# Substitutions in a minibinder against an Enterococcus NUMOD4 protein

The target is a NUMOD4 domain-containing protein from Enterococcus, or possibly one domain of it: MNIELIKQIAKIGKRVIKLFAERNQEEWREIEGYEGLYSVSDMGRVRKNISGRILKPRNLNGYQRVALYGKVGEPKGSRPTDYFIHRLVADLFIDNPENKPQINHIDEDKSNNIVSNLEWCSALENSNHGTRTKRIAEANKKAIILKREYTEIIFDSVADCAVFFGIRGSSMSYVLKNKTEYRGFQIGYVANV

The starting design is a 63-residue minibinder: MKRIIVMDLDVKDRKGERHRIRIRDTGPASEKEAIELMAELFREGKLEVYEIEVDIYFVYEPD

The two are predicted to dock like this:
Amino acid sequence: MNIELIKQIAKIGKRVIKLFAERNQEEWREIEGYEGLYSVSDMGRVRKNISGRILKPRNLNGYQRVALYGKVGEPKGSRPTDYFIHRLVADLFIDNPENKPQINHIDEDKSNNIVSNLEWCSALENSNHGTRTKRIAEANKKAIILKREYTEIIFDSVADCAVFFGIRGSSMSYVLKNKTEYRGFQIGYVANV
Amino acid sequence: MKRIIVMDLDVKDRKGERHRIRIRDTGPASEKEAIELMAELFREGKLEVYEIEVDIYFVYEPD
């Protein structure tokens, strides 16, 4: 292994390496109004703190919801309050300095409440995002996968793949259209919904 | 269950263009091994890195 190449990558320009490997821990934060009772994770799970039990979400209109009991400051025996999981995650894990009113699921999968899939947005941005995401899903018919034995490399576009190999986009398109293998990889488009 | 290391890369090239690359592999068991794999794959390519952000994490999938 060429350690000097790793060091060269790390030295060039502004560098940020986020380290999630081996820690595979979810980050949990207590839900406001339910301190000591319930927590939500950055992976979109809700936990009862004392037992550690993960609540099973209910799917309503495509969104995932949980019912929480015992809100701090409310009388005992109060009815549970239903919460959208995406809002719990976004409120606790994503800064909203512009006070945007809505939360967008970047991949348009309303059940995917991992923090990296959520963003605060305006009603206009959310409307345009749905259209943009459909166009991205259509462009994801063009997302490229390279496969070799144990390794998969996925590019968002033919252009990104072409730049990685140092060839023109038209040449990369020709390869994808006419060949199943390129430079030791099986090559093809990612099959999408 | 199989364990898969995932590396989500956001690369700024020398021309200032951004490229998003995902690498998935079942071999690496640590951050060090994942970075070594990434370095080897970039040696096979021609992408000139100016700036890079890397998220490295495990996912578990059915066999």
């Amino acid at each position: 292994m060429n350690i000097e190449l790793i060091k060269q990558i790390a030295k060039i320009g502004k560098r940020v390496i986020k380290l999630f490997a081996e820690r595979n821990q979810e980050e949990w934060r207590e839900i406001e109004g339910y301190e000591g009772l319930y927590s939500v994770s950055d992976m979109g799970r809700v936990r009862k703190n004392i037992s550690g039990r993960i609540l099973k979400p209910r799917n309503l209109n495509g969104y995932q919801r949980v019912a929480l009991y015992g809100k701090v400051g409310e009388p005992k025996g109060s009815r549970p309050t239903d919460y959208f999981i995406h809002r719990l995650v976004a409120d606790l894990f994503i800064d909203n300095p512009e006070n945007k009113p809505q939360i967008n699921h970047i991949d348009e999968d309303k059940s995917n409440n991992i923090v990296s899939n959520l963003e605060w947005c305006s009603a206009l941005e959310n409307s345009n995002h749905g259209t943009r995401t459909k166009r991205i899903a259509e462009a994801n018919k063009k997302a490229i996968i390279l496969k070799r034995e144990y390794t998969e490399i996925i590019f968002d576009s033919v252009a990104d793949c072409a730049v990685f190999f140092g060839i023109r986009g038209s040449s990369m398109s020709y390869v994808l259209k006419n060949k199943t293998e390129y430079r030791g990889f099986q090559i093809g488009y990612v099959a999408n919904v | 269950m199989k364990r898969i290391i995932v590396m989500d890369l956001d690369v700024k090239d020398r021309k200032g263009e951004r490229h998003r690359i995902r690498i998935r592999d079942t071999g690496p068991a640590s951050e060090k091994e994942a970075i070594e794999l990434m370095a080897e794959l970039f040696r096979e390519g021609k992408l000139e890195v100016y700036e890079i952000e890397v998220d490295i994490y495990f996912v578990y999938e059915p066999d």

At the site, the binder's second strand pairs with the target strand carrying Glu152 and Ile154, while binder His19 reaches the target helix at Asp160 and Val163. The binder's helix meets target Ile6, Arg148 and Ile153, and the following loop lies against target Phe164. Its third strand touches target Ile9 and Val16.

All structures here are computer models, and the binding outcomes are predicted from them, not measured. Every substitution is made in the binder, and each design is compared with the current lead, the best design up to that point.

1. What happens when two loop positions become arginine, through Gly27→Arg and Lys46→Arg? Binding is predicted to improve, and this design becomes the current lead. Gly27 has no lasting contact, whereas Arg27 packs against target Tyr150 and hydrogen-bonds to Thr151. Lys46 has a backbone hydrogen bond with target Phe164 and rests on Phe165 and Gly166; Arg46 loses these and sits near the like charge of target Arg183. The pose shifts, bringing binder Leu47 against target Val163. Arg27 looks the likelier contributor, but neither substitution is tested alone.

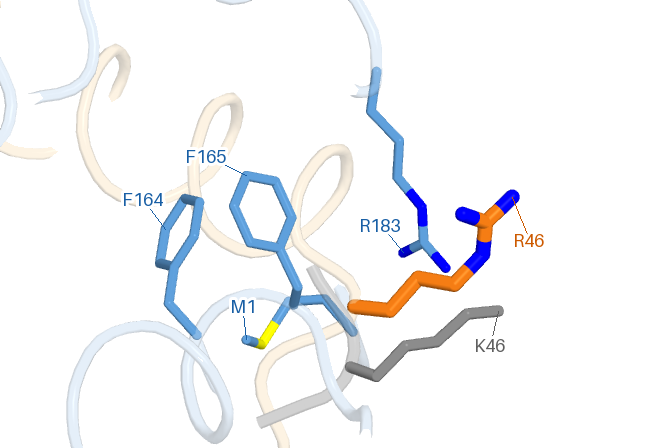
Lys46→Arg near target Met1, Phe164, Phe165 and Arg183, with the old binder overlaid on the new pose, the old side chain gray, the new one orange and target residues blue. Each close-up shows one of several predicted models, with close polar atoms joined by dashes; some don't hold up in repeat predictions, and the text doesn't count them.

2. How does Ala39→Phe, in the helix, affect the design? The modelled interaction gets stronger, giving a new lead. Alanine only grazes target Met1, while phenylalanine, in a shifted pose, packs against target Ile17 and Leu19. The large ring plausibly covers hydrophobic surface that a methyl group cannot reach.

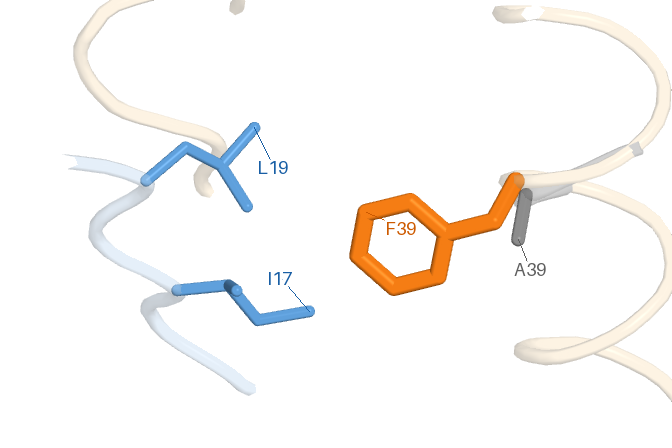
Ala39→Phe beside target Ile17 and Leu19, with the old binder overlaid on the new pose.

3. What about Phe39→His, together with Ile52→Val in the third strand? Predicted affinity is about the same, so the lead stays. The pose moves, and the more polar histidine ring lies against target Met1 instead of Ile17 and Leu19. Val52 lacks the backbone hydrogen bond that Ile52 makes with target Ile17. The contacts do not explain why these losses cost so little.

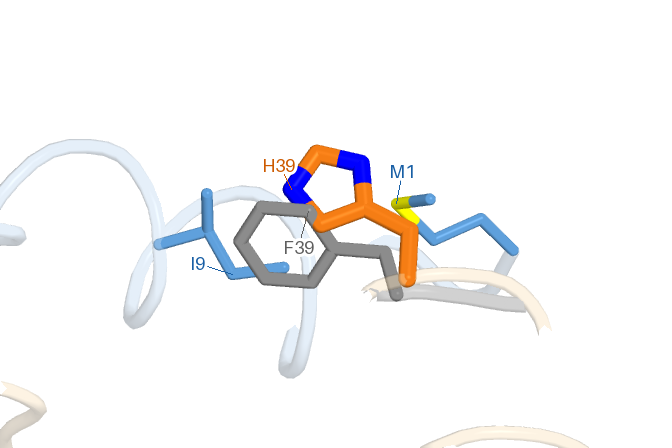
Phe39→His with target Met1 and Ile9, the old binder superimposed on the new pose.

4. How does the third strand respond to Glu53→Phe and Phe58→Met? The pair is predicted to be tolerated, without displacing the lead. Glu53 rests on target Lys14 and Val16, and Phe58 packs on target Ile12 and shares a backbone hydrogen bond with Ala10. In the shifted pose, neither replacement keeps a stable contact, which suggests that these interactions are dispensable.

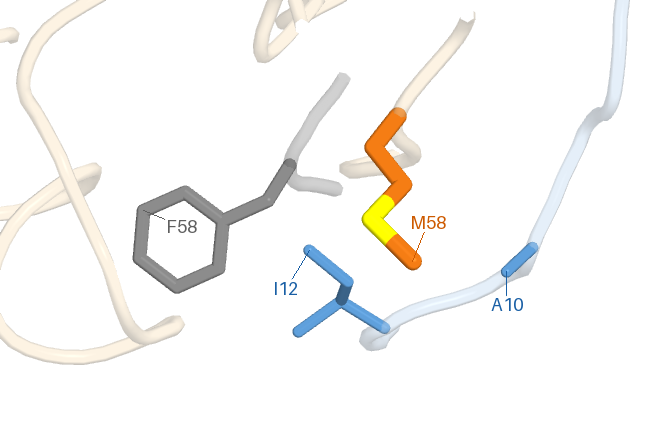
Phe58→Met with target Ala10 and Ile12.

5. What follows from His19→Asn in the second strand and Glu61→Gln in the third? This design underperforms in silico and is set aside. His19 hydrogen-bonds to target Asp160 and packs against both Asp160 and Val163; the smaller asparagine keeps only the packing on Asp160. Neutral Gln61 loses the salt bridge and packing that glutamate has with target Lys7. Either loss could be responsible.

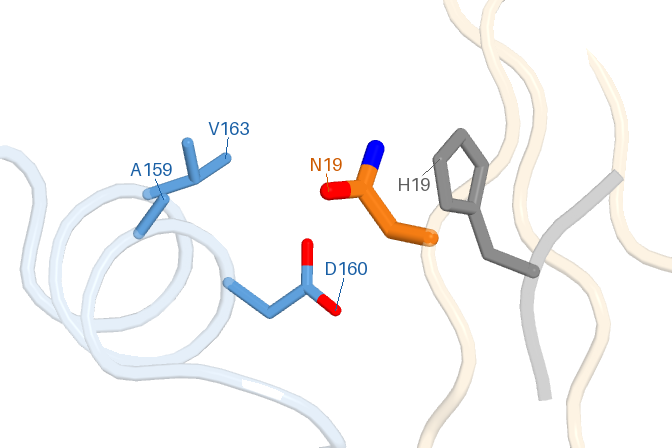
His19→Asn with target Ala159, Asp160 and Val163.

6. And if His19→Lys is paired with Ile56→Tyr in the third strand? The combination is predicted to impair binding, and the lead is unchanged. Lys19 still packs on target Asp160 and Val163 and now forms a salt bridge with Asp160. Tyr56, however, loses the backbone hydrogen bonds from Ile56 to target Ile12 and Gly13, and only brushes Arg15. Disturbed strand pairing may outweigh the new charge pair, or lysine may fit less well than histidine.

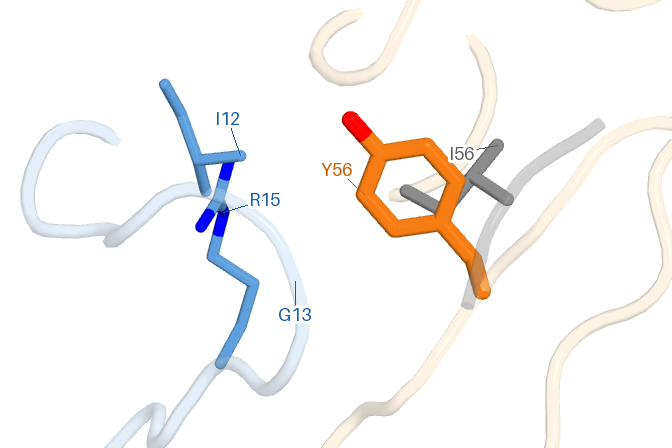
Ile56→Tyr with target Ile12, Gly13 and Arg15.

7. What does Asp25→Asn do at the end of the second strand? Predicted affinity falls, so aspartate stays. Asparagine preserves the packing on target Tyr150 and the hydrogen bond to Thr151, and adds a bond to the Tyr150 backbone. As the pose shifts, binder Ile35 meets target Ile17 and binder Val49 meets target Ala21, but binder Arg27 loses its hydrogen bond to target Thr151. The negative charge may help position Arg27, so a substitution that looks harmless locally could unsettle a neighbour.

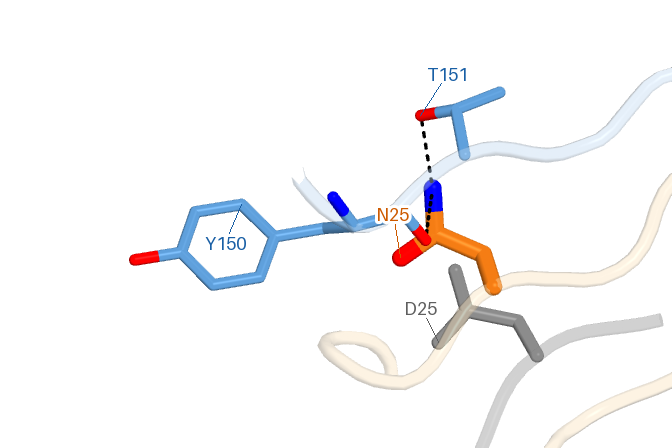
Asp25→Asn with target Tyr150 and Thr151.

8. How do Arg22→Ala, in the second strand, and Phe39→Lys fare together? The modelled interaction gets much weaker, and both are dropped. Ala22 retains the backbone hydrogen bond with target Ile154 but loses arginine's packing on it. Lys39 finds no stable partner in place of target Ile17 and Leu19, and binder Leu41 comes away from target Thr151. Losing packing in separate regions at once may explain the size of the drop, though the blame cannot be divided.

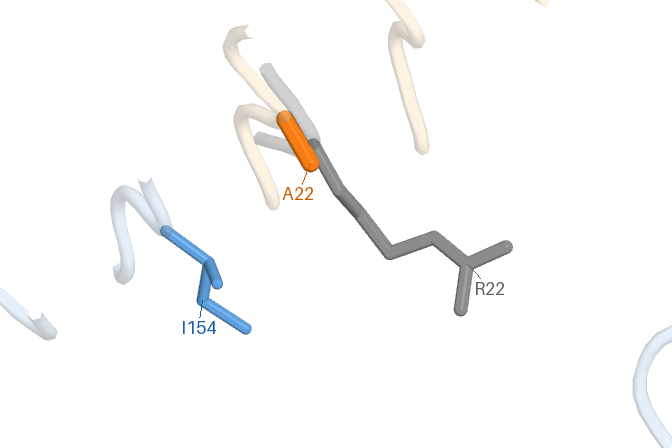
Arg22→Ala with target Ile154.

9. What is the effect of Phe39→Leu with Ile52→Val? Predicted binding hardly changes, and the lead holds. Leu39 makes no persistent contact, Val52 trades the backbone bond with target Ile17 for a glancing touch on Arg15, and binder Leu41 leaves target Thr151. The contacts again fail to account for the outcome, but phenylalanine appears replaceable, at least alongside Val52.

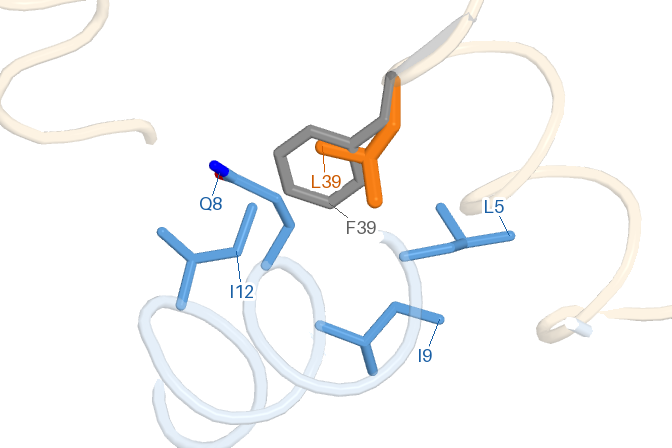
Phe39→Leu with target Leu5, Gln8, Ile9 and Ile12, the old binder overlaid on the new pose.

10. What if Ile52→Val comes with Leu47→Ala, in the loop after the helix? This design outperforms the current lead in silico and replaces it, carrying both substitutions forward. Leu47 packs on target Val163 and Phe164. Ala47 gives up Val163 but stays against Phe164 and gains a backbone hydrogen bond with it, perhaps because a small side chain lets the loop approach more closely. Val52 loses the backbone bond with target Ile17 and only skims Ile17 and Leu19. That points toward Ala47, although it is never tested alone.

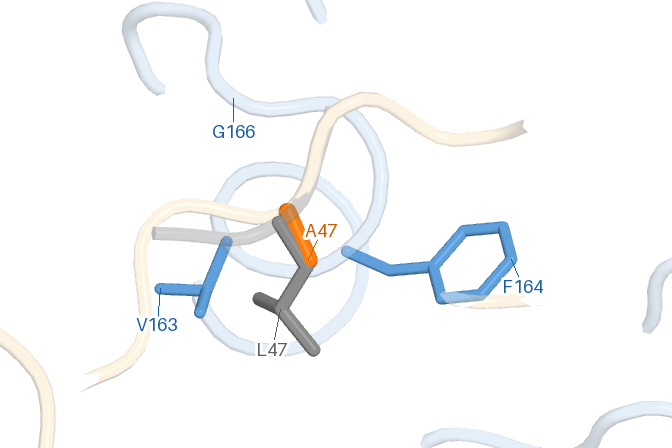
Leu47→Ala with target Val163, Phe164 and Gly166, the old binder superimposed on the new pose.

11. How do Arg14→Gln in a loop and Arg43→Lys in the helix compare? The modelled interaction is about as strong as before, and neither is kept. The pose shifts, but neither position has a lasting target contact before or after, which fits the lack of effect.

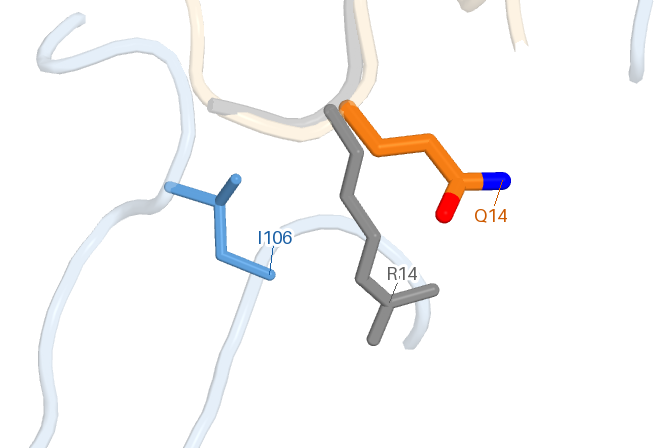
Arg14→Gln with target Ile106, the old binder overlaid on the new pose.

12. What comes of Arg22→Gln with Gly45→Ala at the end of the helix? Predicted affinity stays level, leaving the lead in place. Gln22 holds the backbone bond with target Ile154 without packing on it. Ala45 keeps glycine's backbone hydrogen bond to target Arg183 and adds packing on Phe164 and Phe165. Binder Ile21 also reaches target Phe164, but binder Leu41 loses target Thr151 and Ile153. Gains and losses may cancel.

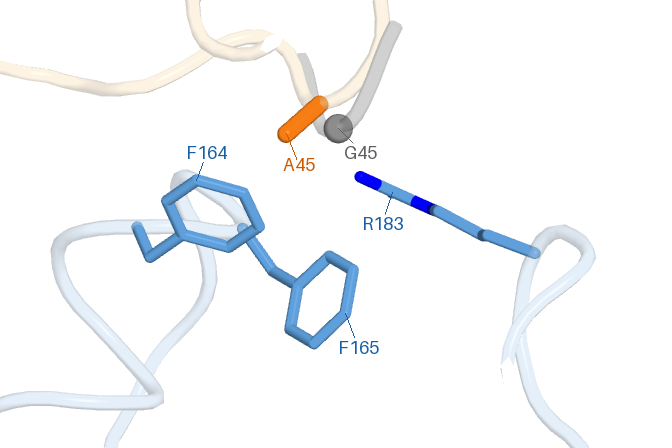
Gly45→Ala with target Phe164, Phe165 and Arg183.

13. What happens with Arg14→Leu and Phe39→Arg? They are predicted to be tolerated, with no advantage over the lead. Leu14 gains packing on target Arg23, and binder Ile56 settles on target Ile12. Arg39 exchanges phenylalanine's packing on target Leu19 for faint contacts with Ile17, Lys18, Leu19 and Glu22. The new packing may compensate, but a positive charge at position 39 is evidently not always costly in these models.

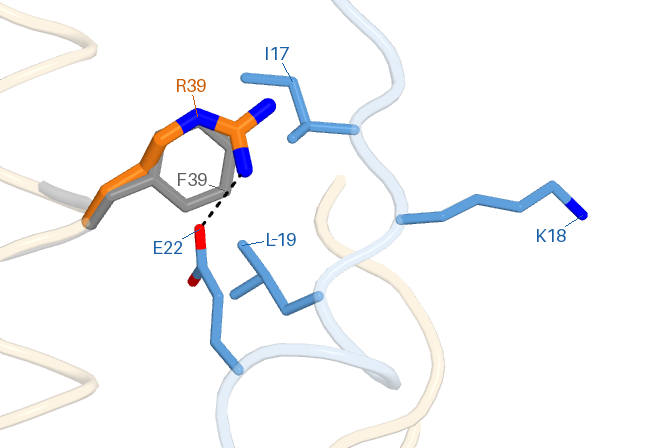
Phe39→Arg with target Ile17, Lys18, Leu19 and Glu22, the old binder overlaid on the new pose.

14. How does the helix take Glu31→Gln? Modelled binding is essentially unchanged, so glutamate remains. Its salt bridge with target Arg15 becomes a hydrogen bond plus packing, and binder Glu51 gains contact with target Lys18. A neutral polar partner seems to serve Arg15 about as well as a charged one.

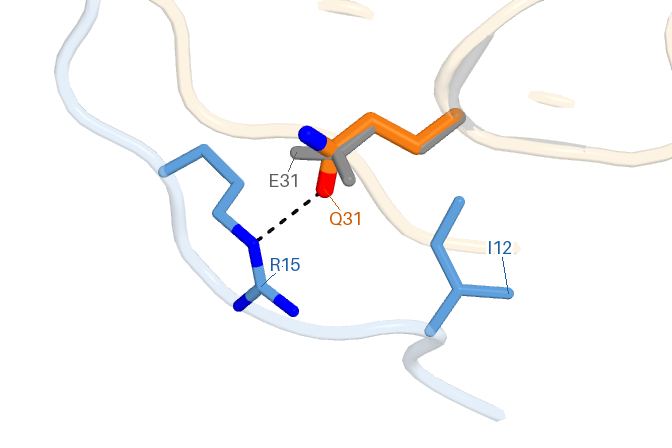
Glu31→Gln with target Ile12 and Arg15.

15. What do Tyr50→Phe and Asp55→Ile bring to the third strand? The design matches the lead in silico and is not adopted. Phe50 forms a backbone hydrogen bond with target Leu19, where tyrosine has no stable contact. Asp55 merely grazes target Gly13, while Ile55 packs on target Lys14. Binder Glu53 adds packing and a salt bridge with that lysine, and binder Arg14 meets target Ala21. Why these additions bring no predicted gain is unclear.

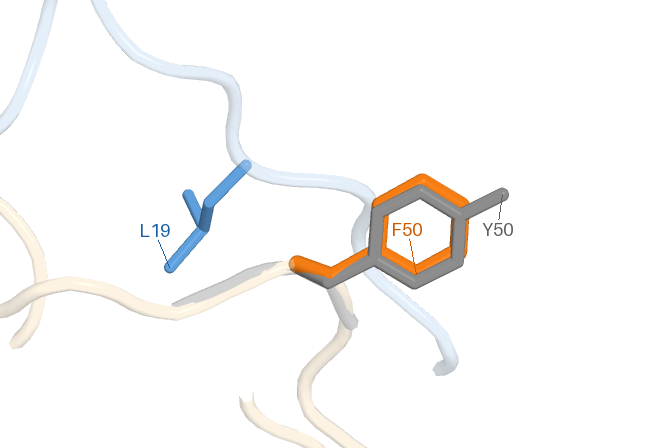
Tyr50→Phe with target Leu19.

16. What does Gly45→Ala do by itself? Predicted affinity holds steady, and the lead is retained. The methyl group again packs on target Phe164 and Phe165, and the backbone bond to Arg183 survives. Binder Ile21 gains target Phe164, while binder Leu41 loses target Thr151 and Ile153. This exchange therefore follows from Ala45, and the similar result in design 12 suggests that Arg22→Gln has little effect there.

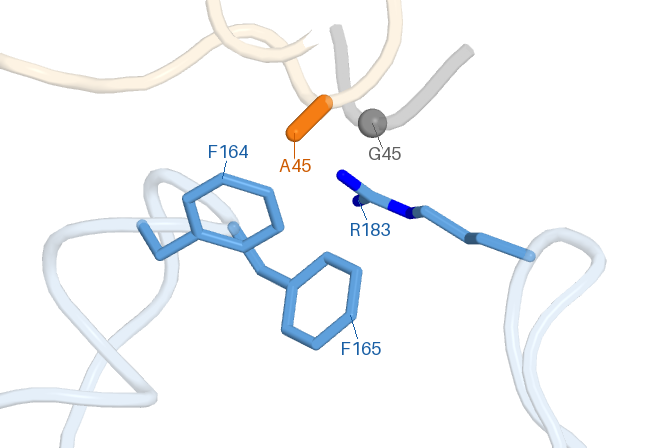
Gly45→Ala, as a single substitution, with target Phe164, Phe165 and Arg183.

The best overall is design 10, which carries Gly27→Arg, Ala39→Phe, Lys46→Arg, Leu47→Ala and Ile52→Val. It is predicted to bind far better than the starting design, with a confidently modelled interface.

Its sequence is: MKRIIVMDLDVKDRKGERHRIRIRDTRPASEKEAIELMFELFREGRAEVYEVEVDIYFVYEPD

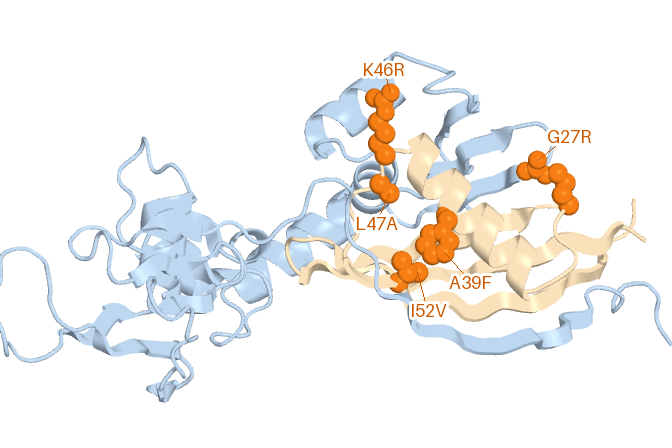
The whole final complex, with the target pale blue, the binder pale orange and the side chains that differ from the start as orange spheres.

For this target, the predictions favor a binder strand paired with the backbone from Tyr150 to Ile154, with binder Ile21 and Ile23 supplying hydrophobic packing on target Phe155 and Ile153. At the end of that strand, they favor acidic Asp25 and a long hydrogen-bond donor, Arg27, against target Tyr150 and Thr151. Around target Phe164, the best model places hydrophobic binder Leu41 and Phe42, with a small Ala47 whose backbone can hydrogen-bond to it. Near target Leu19, phenylalanine at binder position 39 is preferred to alanine, though histidine, leucine and arginine are tolerated in combination with other substitutions.

The polar contacts pair binder His19 with target Asp160, and binder Glu31, Glu44 and Glu61 with target Arg15, Arg148 and Lys7. Of these, position 31 also accepts glutamine.

The predictions argue against Asp25→Asn and, most strongly, against combining Ala22 with Lys39. They also disfavor Asn19 with Gln61, and Lys19 with Tyr56. Extra contacts along the third strand or at position 45 bring no predicted gain in the designs tried.